The target is coproporphyrin III ferrochelatase from Bacilli.

Target sequence: MTKKKIGLLVMAYGTPRSLDEVEAYYTHIRRGRKPSPEALADLIRRYEAIGGISPLAKITEAQAQGLADELNKRYEQYEFKAYLGLKHITPFIEDAVAQMKQDGVDEAISIVLAPHYSTFSVKSYNERAHETAAKQGVTLYSVDSWYDEPKFIDYWAMQLKKISLYFQ

Starting binder sequence: MSKKTKTHKIKAGTVTVTLDTDTGIVTISTDIKNPDDDVSFKAIAAPGKAEVEIFDADGDPLVVVRF

A model of the two together, with the target as the first chain:
Amino acid sequence: MTKKKIGLLVMAYGTPRSLDEVEAYYTHIRRGRKPSPEALADLIRRYEAIGGISPLAKITEAQAQGLADELNKRYEQYEFKAYLGLKHITPFIEDAVAQMKQDGVDEAISIVLAPHYSTFSVKSYNERAHETAAKQGVTLYSVDSWYDEPKFIDYWAMQLKKISLYFQ
Amino acid sequence: MSKKTKTHKIKAGTVTVTLDTDTGIVTISTDIKNPDDDVSFKAIAAPGKAEVEIFDADGDPLVVVRF
């Protein structure tokens, strides 16, 4: 029996996963201003001084997968797959939506994990996601708020119940 | 959980940076009207230690917040 595939677009500010990504991350944050070789070397030394890159990228990935796993347990008629869409590093929001389309995922729900790294406007993330979803032919439903982990999953279960008619 | 917080005024508004010293997670909040356009930031953080650099709309550094 073929379950209906639903994308779970998890959006966040982004952080490097390795030192190799530090230059691109810094450049994107600085609106395209590449660091000098000396500035980049100093930046890498600062990461090394704290033991390397932050574990936050892996935490974000685990939160996204954990939500998908719980939703798959609660809603057997659906197959939820998590996709990360990041503001300042790959995979960008647009890359995530492109991957959904490539995977045969035509409908998705999005959330923003900004509270862990930034409390900047959720609206900006949602506007960007809807623009690219429209261009790429993905039907997207966005949630405007975020909760702590136990309530996060329960909140999402309630939201899915409300919008189940959109998935037929 | 021990949290350290520092608040900085910049031309566009106020930026508050909080470090969760146990996890090294940095949270940034602001009253800036258009924060996604007017500022960006970079955090290098670990348990008990953090450096957050804040940039303006042109990518120029504004302030470094350290814990």
């Amino acid at each position: 029996m073929t379950k209906k595939k639903i994308g779970l677009l998890v959006m966040a500010y982004g952080t490097p996963r390795s030192l190799d990504e530090v230059e691109a991350y810094y450049t994107h944050i600085r609106r395209g201003r590449k660091p000098s070789p000396e500035a980049l070397a100093d930046l890498i030394r600062r990461y090394e001084a704290i033991g390397g890159i932050s574990p936050l990228a892996k935490i974000t990935e685990a939160q996204a997968q954990g939500l998908a796993d719980e939703l798959n347990k609660r809603y057997e008629q659906y197959e939820f797959k998590a996709y990360l869409g990041l503001k300042h590093i790959t995979p960008f929001i647009e890359d995530a939506v492109a991957q959904m389309k490539q995977d045969g995922v035509d409908e998705a729900i999005s959330i923003v994990l900004a509270p862990h790294y930034s409390t900047f406007s959720v609206k900006s993330y949602n506007e960007r996601a809807h623009e690219t979803a429209a261009k790429q032919g993905v039907t997207l439903y966005s949630v405007d708020s975020w909760y702590d982990e136990p309530k996060f999953i329960d909140y999402w279960a309630m939201q899915l119940k409300k919008i189940s008619l959109y998935f037929q | 959980m021990s949290k350290k917080t520092k608040t900085h005024k910049i031309k566009a508004g106020t930026v508050t940076v909080t470090l969760d010293t146990d996890t090294g997670i940095v949270t940034i909040s602001t009253d800036i009207k258009n924060p996604d356009d007017d500022v960006s930031f970079k955090a290098i953080a670990a348990p008990g230690k953090a450096e957050v650099e804040i940039f303006d709309a042109d990518g120029d550094p504004l302030v470094v917040v350290r814990f």

All structures and binding outcomes here are computational predictions, and none has been measured.

What happens when the binder takes F41L in strand 4, F55E in strand 5 and D56N in the following loop? The combination is predicted to be harmful, leaving no reliable model of the complex. Binder Phe41 originally lies against target Tyr117, and Phe55 against target Tyr26, Ile29 and Arg30. Replacing these rings, one with a charged group, plausibly costs nonpolar contact.

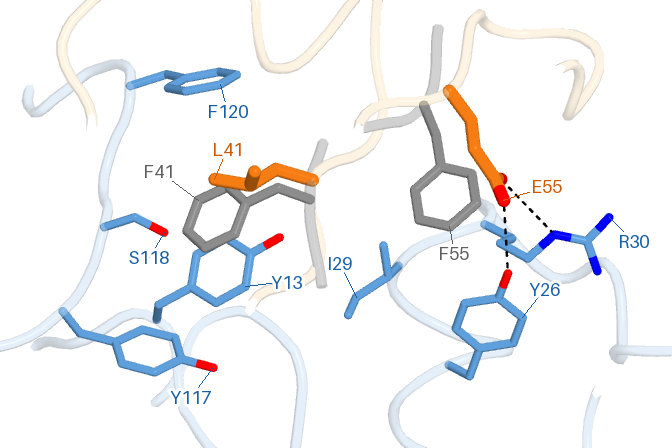
F41L and F55E, with old side chains in gray, new ones in orange and target residues, including Tyr26, Ile29, Arg30 and Tyr117, in blue. Here and below, any dashes link polar atoms that lie close in one sampled model; the description keeps to bonds found in a majority of the models.

How about the loop mutations D37K and V39T, with F41Y and I44A in strand 4? This candidate is also predicted to be harmful, and its placement is uncertain. Binder Ile44 ordinarily rests against target Arg46, Tyr47 and Ile50, a span alanine cannot cover. Lysine at 37 might also repel target Arg31, which hydrogen-bonds to this loop's backbone.

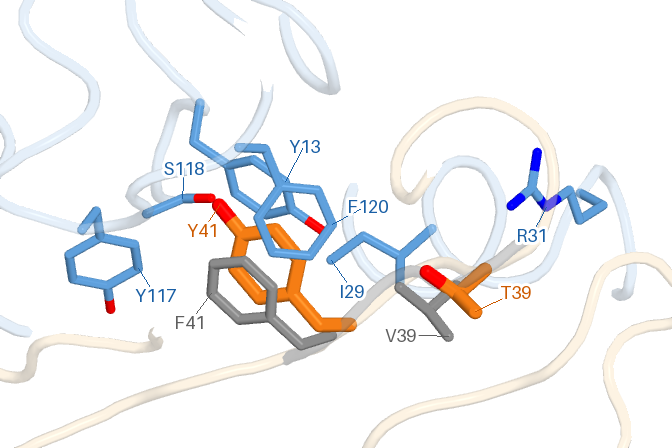
F41Y and V39T overlaid on the earlier pose, near target Tyr13, Arg31 and Tyr117.

Can the binder accept A43F and I44H in strand 4, E51T in strand 5 and D56R in a loop? Together they are predicted to be very harmful, and no convincing complex emerges. Phenylalanine adds bulk where Ala43 meets target Tyr117, histidine makes position 44 more polar, and threonine gives up Glu51's salt bridge to target Arg46. Any of these could matter.

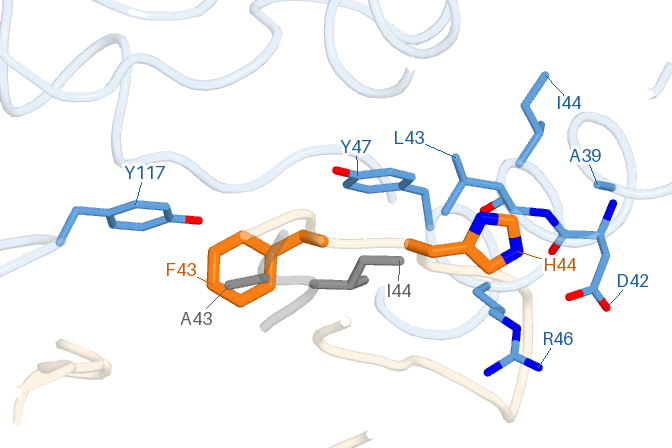
I44H and A43F overlaid on the earlier pose, near target Arg46, Tyr47 and Tyr117.

What does E51G do by itself? This mutation is predicted to be very harmful, again without a dependable pose. Binder Glu51 both lies along target Arg46 and pairs with its charge. Glycine can do neither, and its flexibility may also weaken strand 5.

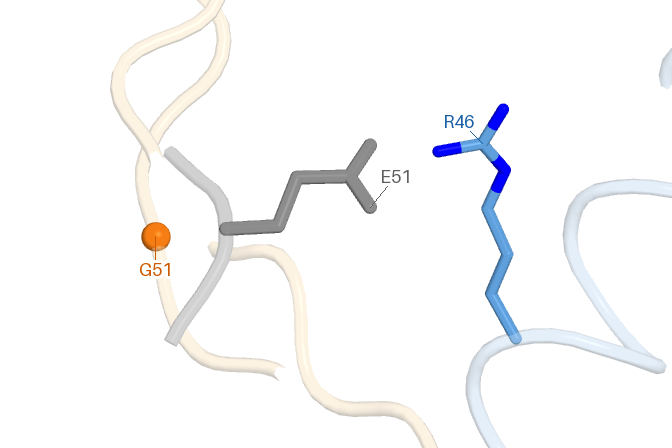
E51G overlaid on the earlier pose, beside target Arg46.

Suppose the binder receives S29R in strand 3, D37S in a loop and K42E in strand 4? The set is predicted to be helpful and becomes the best design so far. Where binder Lys42 met target Tyr26 and Leu43, glutamate also reaches Tyr25, Ile29 and Tyr47, hydrogen-bonding to the last. Binder Arg29 gains contact with target Tyr117, and in a shifted pose binder Ile28 forms backbone hydrogen bonds with target Pro115 and Tyr117. These gains apparently outweigh the loss of bonds from binder residues 36 and 37, though no single mutation can take the credit.

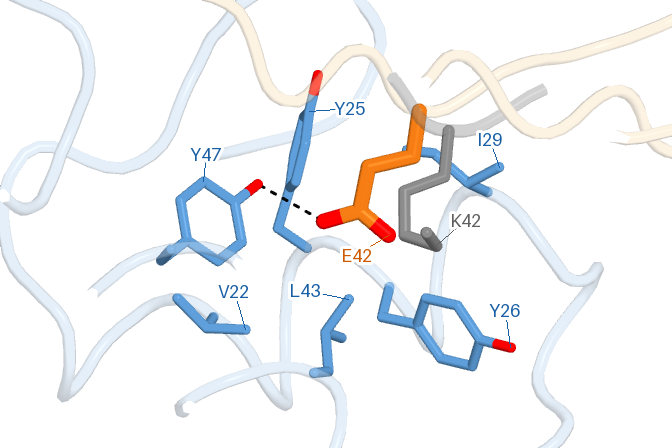
K42E among target Tyr25, Tyr26, Ile29, Leu43 and Tyr47.

What if that new glutamate turns aromatic, through E42F? The change is predicted to be helpful, and it is carried forward. Binder Phe42 touches the same target residues but gives up the hydrogen bond to Tyr47. A pocket of tyrosines and aliphatic side chains probably suits a nonpolar ring better than a charge. Nearby, binder Glu53 gains contact with target Tyr26 and a salt bridge to Arg46.

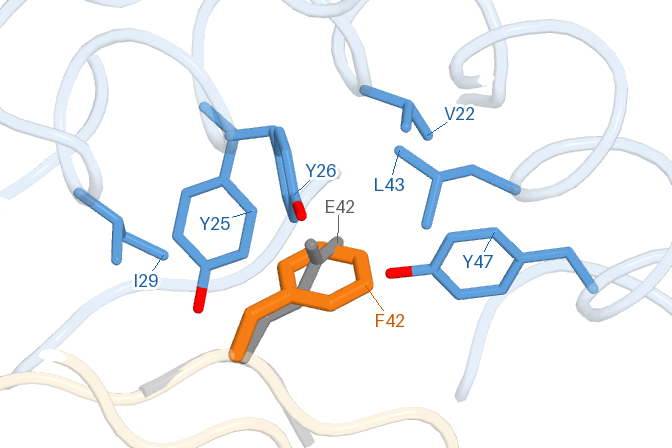
E42F among target Tyr25, Tyr26, Ile29, Leu43 and Tyr47.

How does this design respond to I44A and E53P in strands 4 and 5, with D38E and D60N in loops? The result is predicted to be very harmful. The pose moves, and binder Ala44 only grazes target Arg46 and Ile50. Pro53 loses the hydrogen bond to target Tyr26 and the salt bridge to Arg46, and may distort its strand, while neutral Asn60 gives up a salt bridge to target Arg33.

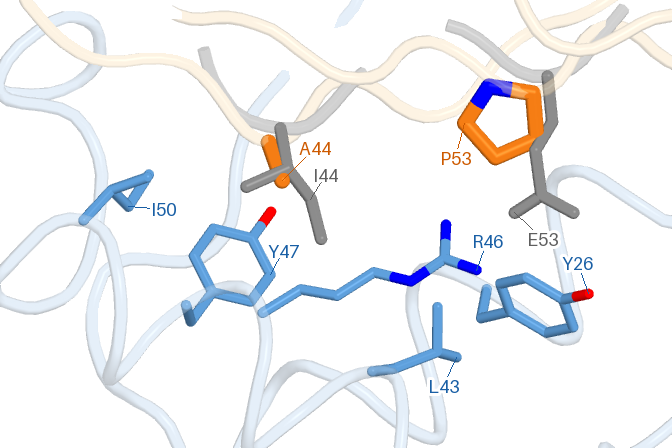
I44A and E53P near target Tyr26, Arg46, Tyr47 and Ile50.

What follows from R29T in strand 3, G59D in a loop and V64I in strand 6? These are predicted to do great harm. Binder Gly59 hydrogen-bonds through its backbone to target Arg30, whereas aspartate makes no lasting contact, perhaps because the loop needs glycine's flexibility. Binder Thr29 largely lets go of target Tyr117. A new salt bridge between binder Asp38 and target Arg31 does not compensate.

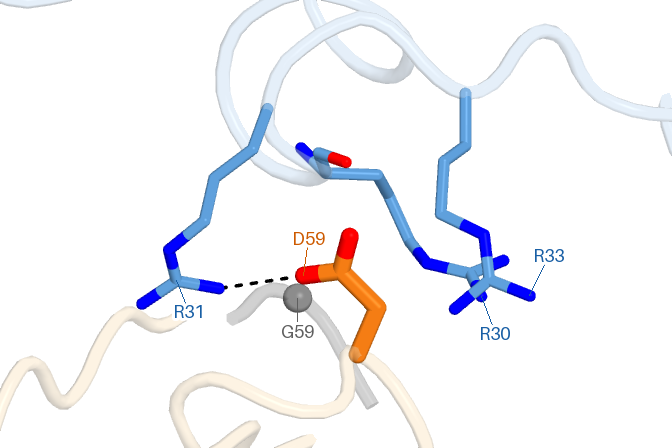
G59D near target Arg30, Arg31 and Arg33.

Where do K3Y in strand 1, D38Q in a loop, and S40W and A45F in strand 4 lead? This candidate is predicted to be very harmful. Binder Trp40 reaches target Ile29, Arg31, Lys87 and His88, and Phe45 reaches target Ser54 and Leu56. However, Ser40's hydrogen bond to the backbone of target Ile29 disappears, as do contacts with target Tyr26, His116 and Tyr117. The large rings may be displacing the binder from a better fit.

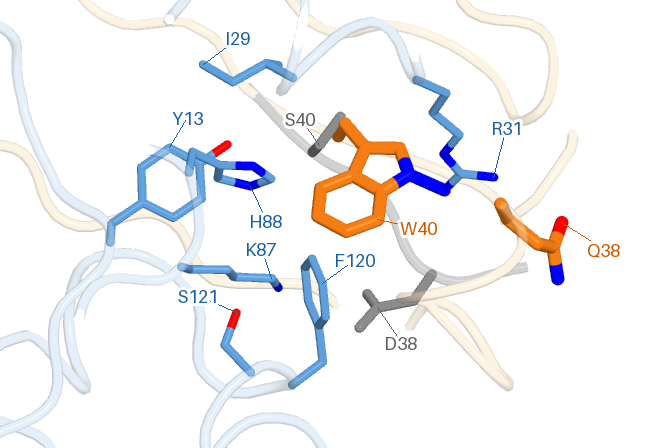
S40W and D38Q near target Ile29, Arg31, Lys87 and His88.

What about A46G in strand 4, E51L in strand 5 and P61K in a loop? They are predicted to be harmless but no improvement, so they are not kept. Binder Gly46 loosens contact with target Ile50, and Leu51 trades the salt bridge for packing against target Arg46. As the pose adjusts, binder Asp36 regains bonds to target Lys87 and Ser124. In this setting, position 51 apparently can do without a negative charge.

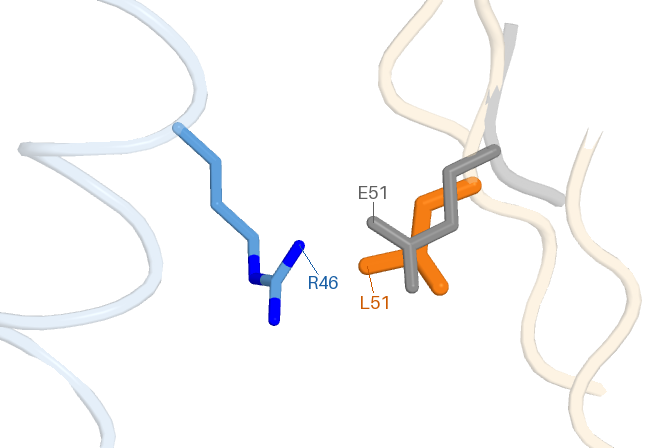
E51L beside target Arg46.

How do P35E in a loop, A46L in strand 4 and F55L in strand 5 fare? The prediction is that they are very harmful. Binder Leu46 adds target Gly51 to its contact with Ile50, but Glu35 abandons target Phe120, and Leu55 only brushes the helix that Phe55 covered. The lost nonpolar contacts are a likely cause.

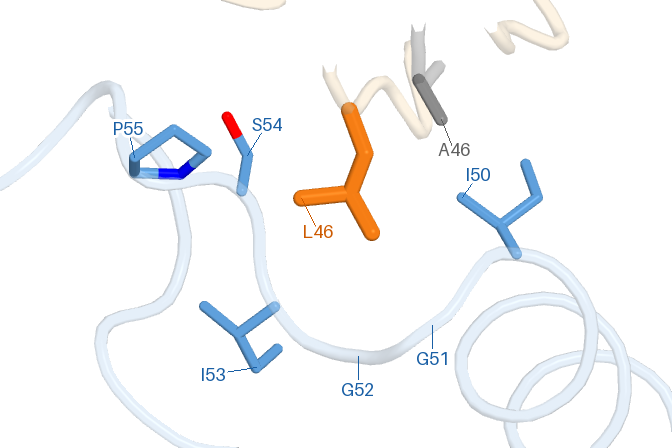
A46L near target Ile50 and Gly51.

What comes of F41N in strand 4 with E51R, E53Y and F55W in strand 5? This group is predicted to be very harmful, and the binder cannot be placed reliably. Asparagine removes a ring that by now touches target Tyr13, Pro115 and His116. Arg51 and Tyr53 replace both acidic partners of target Arg46, one with a like charge, and Trp55 may be too large for its site.

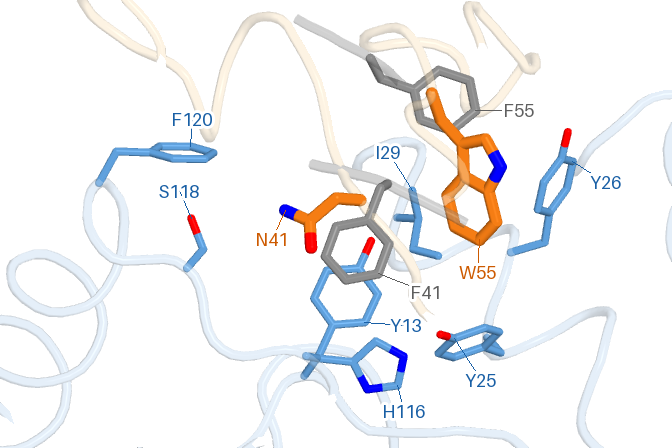
F41N and F55W near target Tyr13, Tyr26, Ile29 and His116.

What if R29S and F42K restore two starting residues, alongside L19Y in strand 2? The candidate is predicted to be very harmful. Binder Lys42 retains only target Tyr26 and Leu43 from the pocket, and binder Glu53 loses its bonds to target Tyr26 and Arg46. This fits the pocket's apparent preference for phenylalanine, although Ser29 also withdraws from target Tyr117, and Tyr19 could affect the fold.

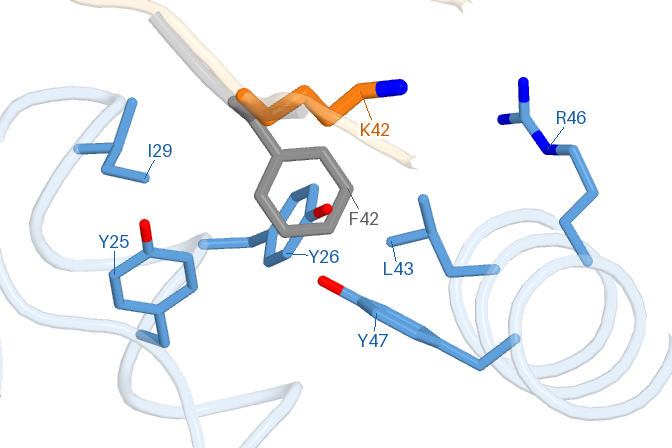
F42K among target Tyr25, Tyr26, Ile29, Leu43 and Tyr47.

Does anything change with I28V and R29D in strand 3 and P35A in a loop? They are predicted to be harmless, with no clear gain, and the best design so far stands. All three binder positions loosen their hold on the target loop from Pro115 to Phe120. New hydrogen bonds from binder Asp36 to target Ser124 and from binder Ser37 to target Arg31 may offset this. Neither Arg29 nor Pro35 seems indispensable.

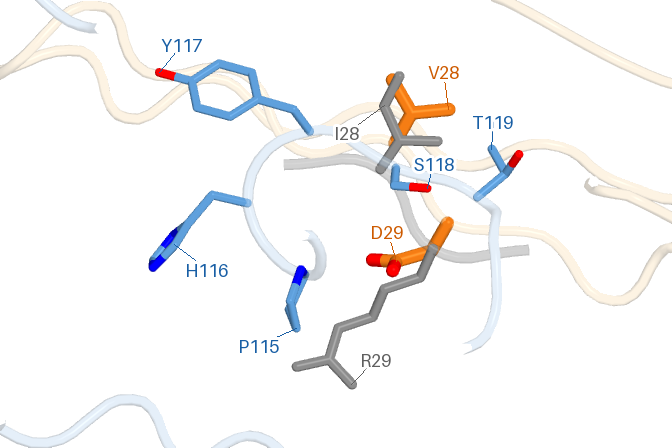
I28V and R29D beside target Pro115, His116, Tyr117 and Ser118.

And V39L in a loop, with F41P, E51Y and V63I in strands 4, 5 and 6? This combination is predicted to be helpful, and all four mutations are kept. Binder Pro41 preserves the backbone hydrogen bond to target Tyr13, and in the shifted pose it joins Leu39, Ile28 and Thr30 around target Phe120. Binder Tyr51 lies against target Arg46 in place of the salt bridge, and Ile63 makes no steady contact. Enclosing Phe120 is a plausible source of the gain, but no mutation is isolated.

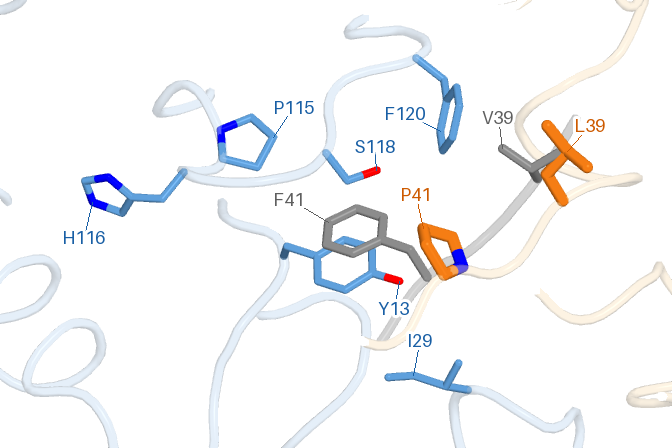
F41P and V39L near target Tyr13, His116 and Phe120.

How do the loop mutations D36S, D56E, A57E and G59R affect this design? They are predicted to be very harmful, despite a new salt bridge from binder Glu57 to target Arg31. Binder Ser36 loses aspartate's contacts with target Ser121 and Ser124, and Arg59 loses the backbone hydrogen bond to target Arg30. The pose shifts, and binder Ser37 and Ser40 lose their hydrogen bonds too.

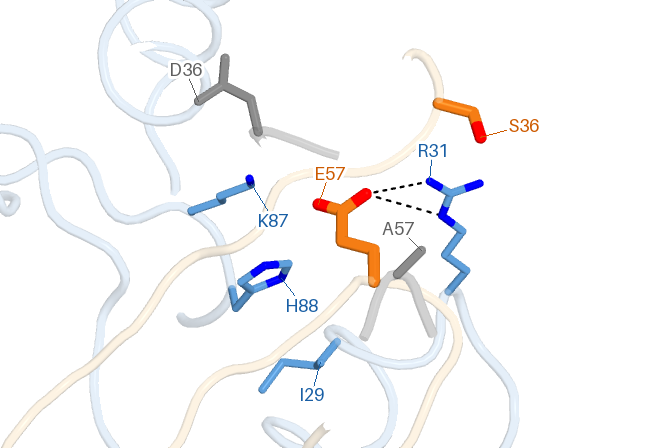
D36S and A57E, with the old binder overlaid on the new pose, near target Ile29, Arg31, Lys87 and His88.

What is the effect of Y51Q alone? It is predicted to be very harmful. The binder adopts a different pose, with Gln51 leaving target Arg46 for Ile50, Ser54 and Leu56. Tyrosine's flat ring probably helps hold the binder against the arginine, whereas glutamine offers neither a broad nonpolar surface nor an opposite charge.

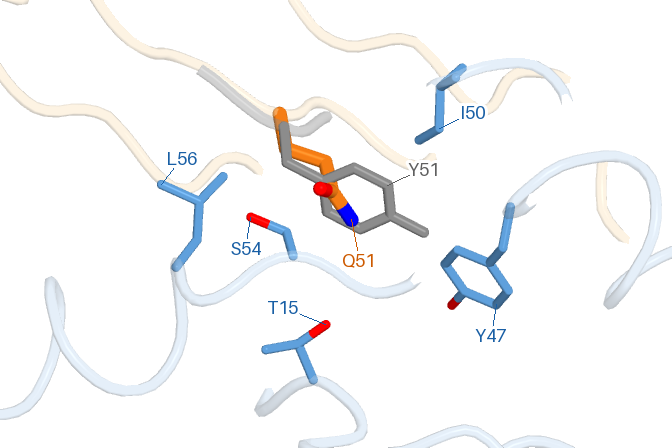
Y51Q, with the old binder overlaid on the new pose, near target Ile50, Ser54 and Leu56.

Suppose V26E in strand 3 and F42H in strand 4 join Y51F and F55M in strand 5? Great harm is predicted. Binder Glu26 loses valine's packing and backbone hydrogen bond with target Tyr117. His42 hydrogen-bonds to target Tyr25 and Tyr26 but leaves Ile29, Leu43 and Tyr47, and Met55 keeps only target Ile29. Binder Phe51 still meets target Arg46, but much of the cluster around target Phe120 comes apart.

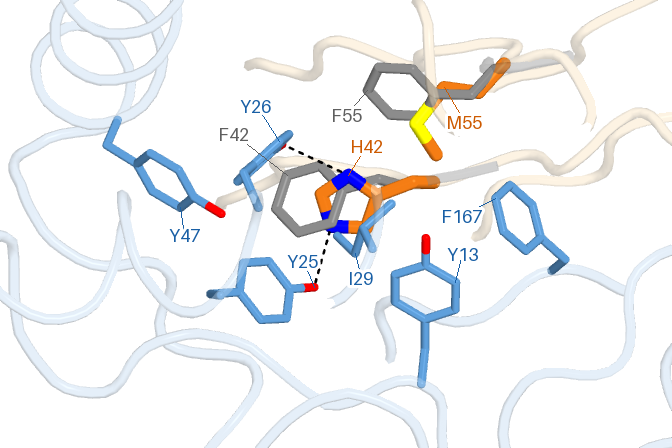
F42H and F55M, with the old binder overlaid on the new pose, near target Tyr13, Tyr25, Tyr26 and Ile29.

What happens with F42L in strand 4, E53K in strand 5 and D58S in a loop? These are predicted to be very harmful, yielding no trustworthy pose. Leucine may underfill the pocket of binder Phe42. Lysine replaces the glutamate that hydrogen-bonds to target Tyr26 and brings positive charge near target Arg46, while Ser58 alters a loop bonded to target Arg33.

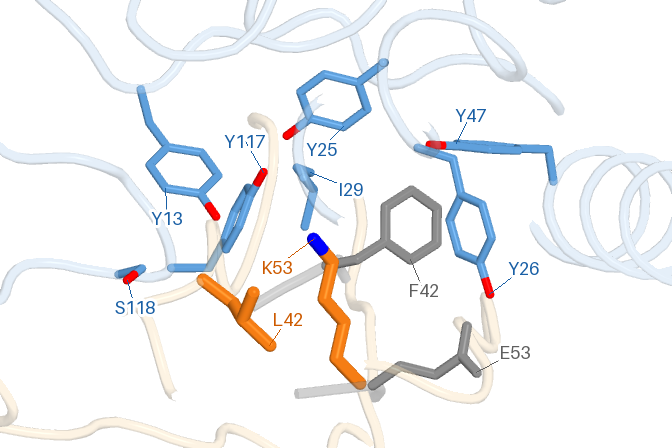
F42L and E53K overlaid on the earlier pose, near target Tyr25, Tyr26, Ile29 and Tyr47.

The best design overall carries S29R, D37S, V39L, F41P, K42F, E51Y and V63I. It is predicted to bind far better than the starting design, with a confidently modelled interface.

Final binder sequence: MSKKTKTHKIKAGTVTVTLDTDTGIVTIRTDIKNPDSDLSPFAIAAPGKAYVEIFDADGDPLIVVRF

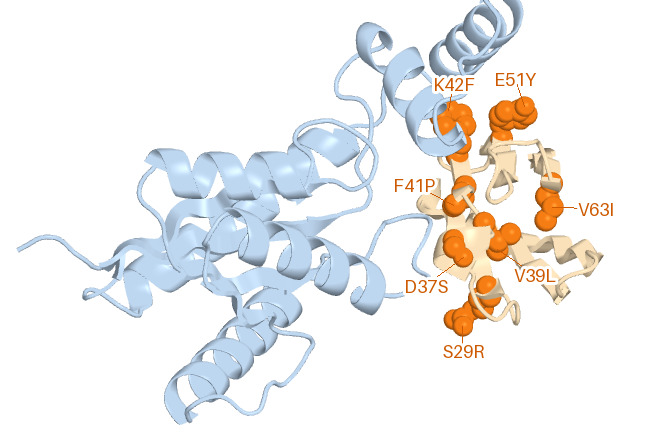
The final complex, with the target pale blue, the binder pale orange and side chains that differ from the start as orange spheres.

What, then, does this target want? The predictions most clearly favor phenylalanine at binder position 42, in the pocket of target Tyr25, Tyr26, Ile29, Leu43 and Tyr47, and a side chain at 51 that engages target Arg46. Tyrosine serves there in the best design, and glutamate or leucine serves in earlier ones.

With less certainty, since these positions change only in groups, they favor binder Ile44 against target Tyr47 and Ile50, Phe55 against target Tyr26, Ile29 and Arg30, and Val26 pairing with target Tyr117. They also favor largely nonpolar residues around target Phe120, including binder Leu39 and Pro41. Binder Asp36, Ser40, Glu53, Gly59 and Asp60 supply polar contacts that appear worth preserving.

The predictions disfavor glycine or glutamine at binder position 51, lysine at 42, bulk at 40 and positive charge near target Arg46. An added salt bridge or larger ring does not appear to pay when it comes at the expense of existing packing and backbone hydrogen bonds.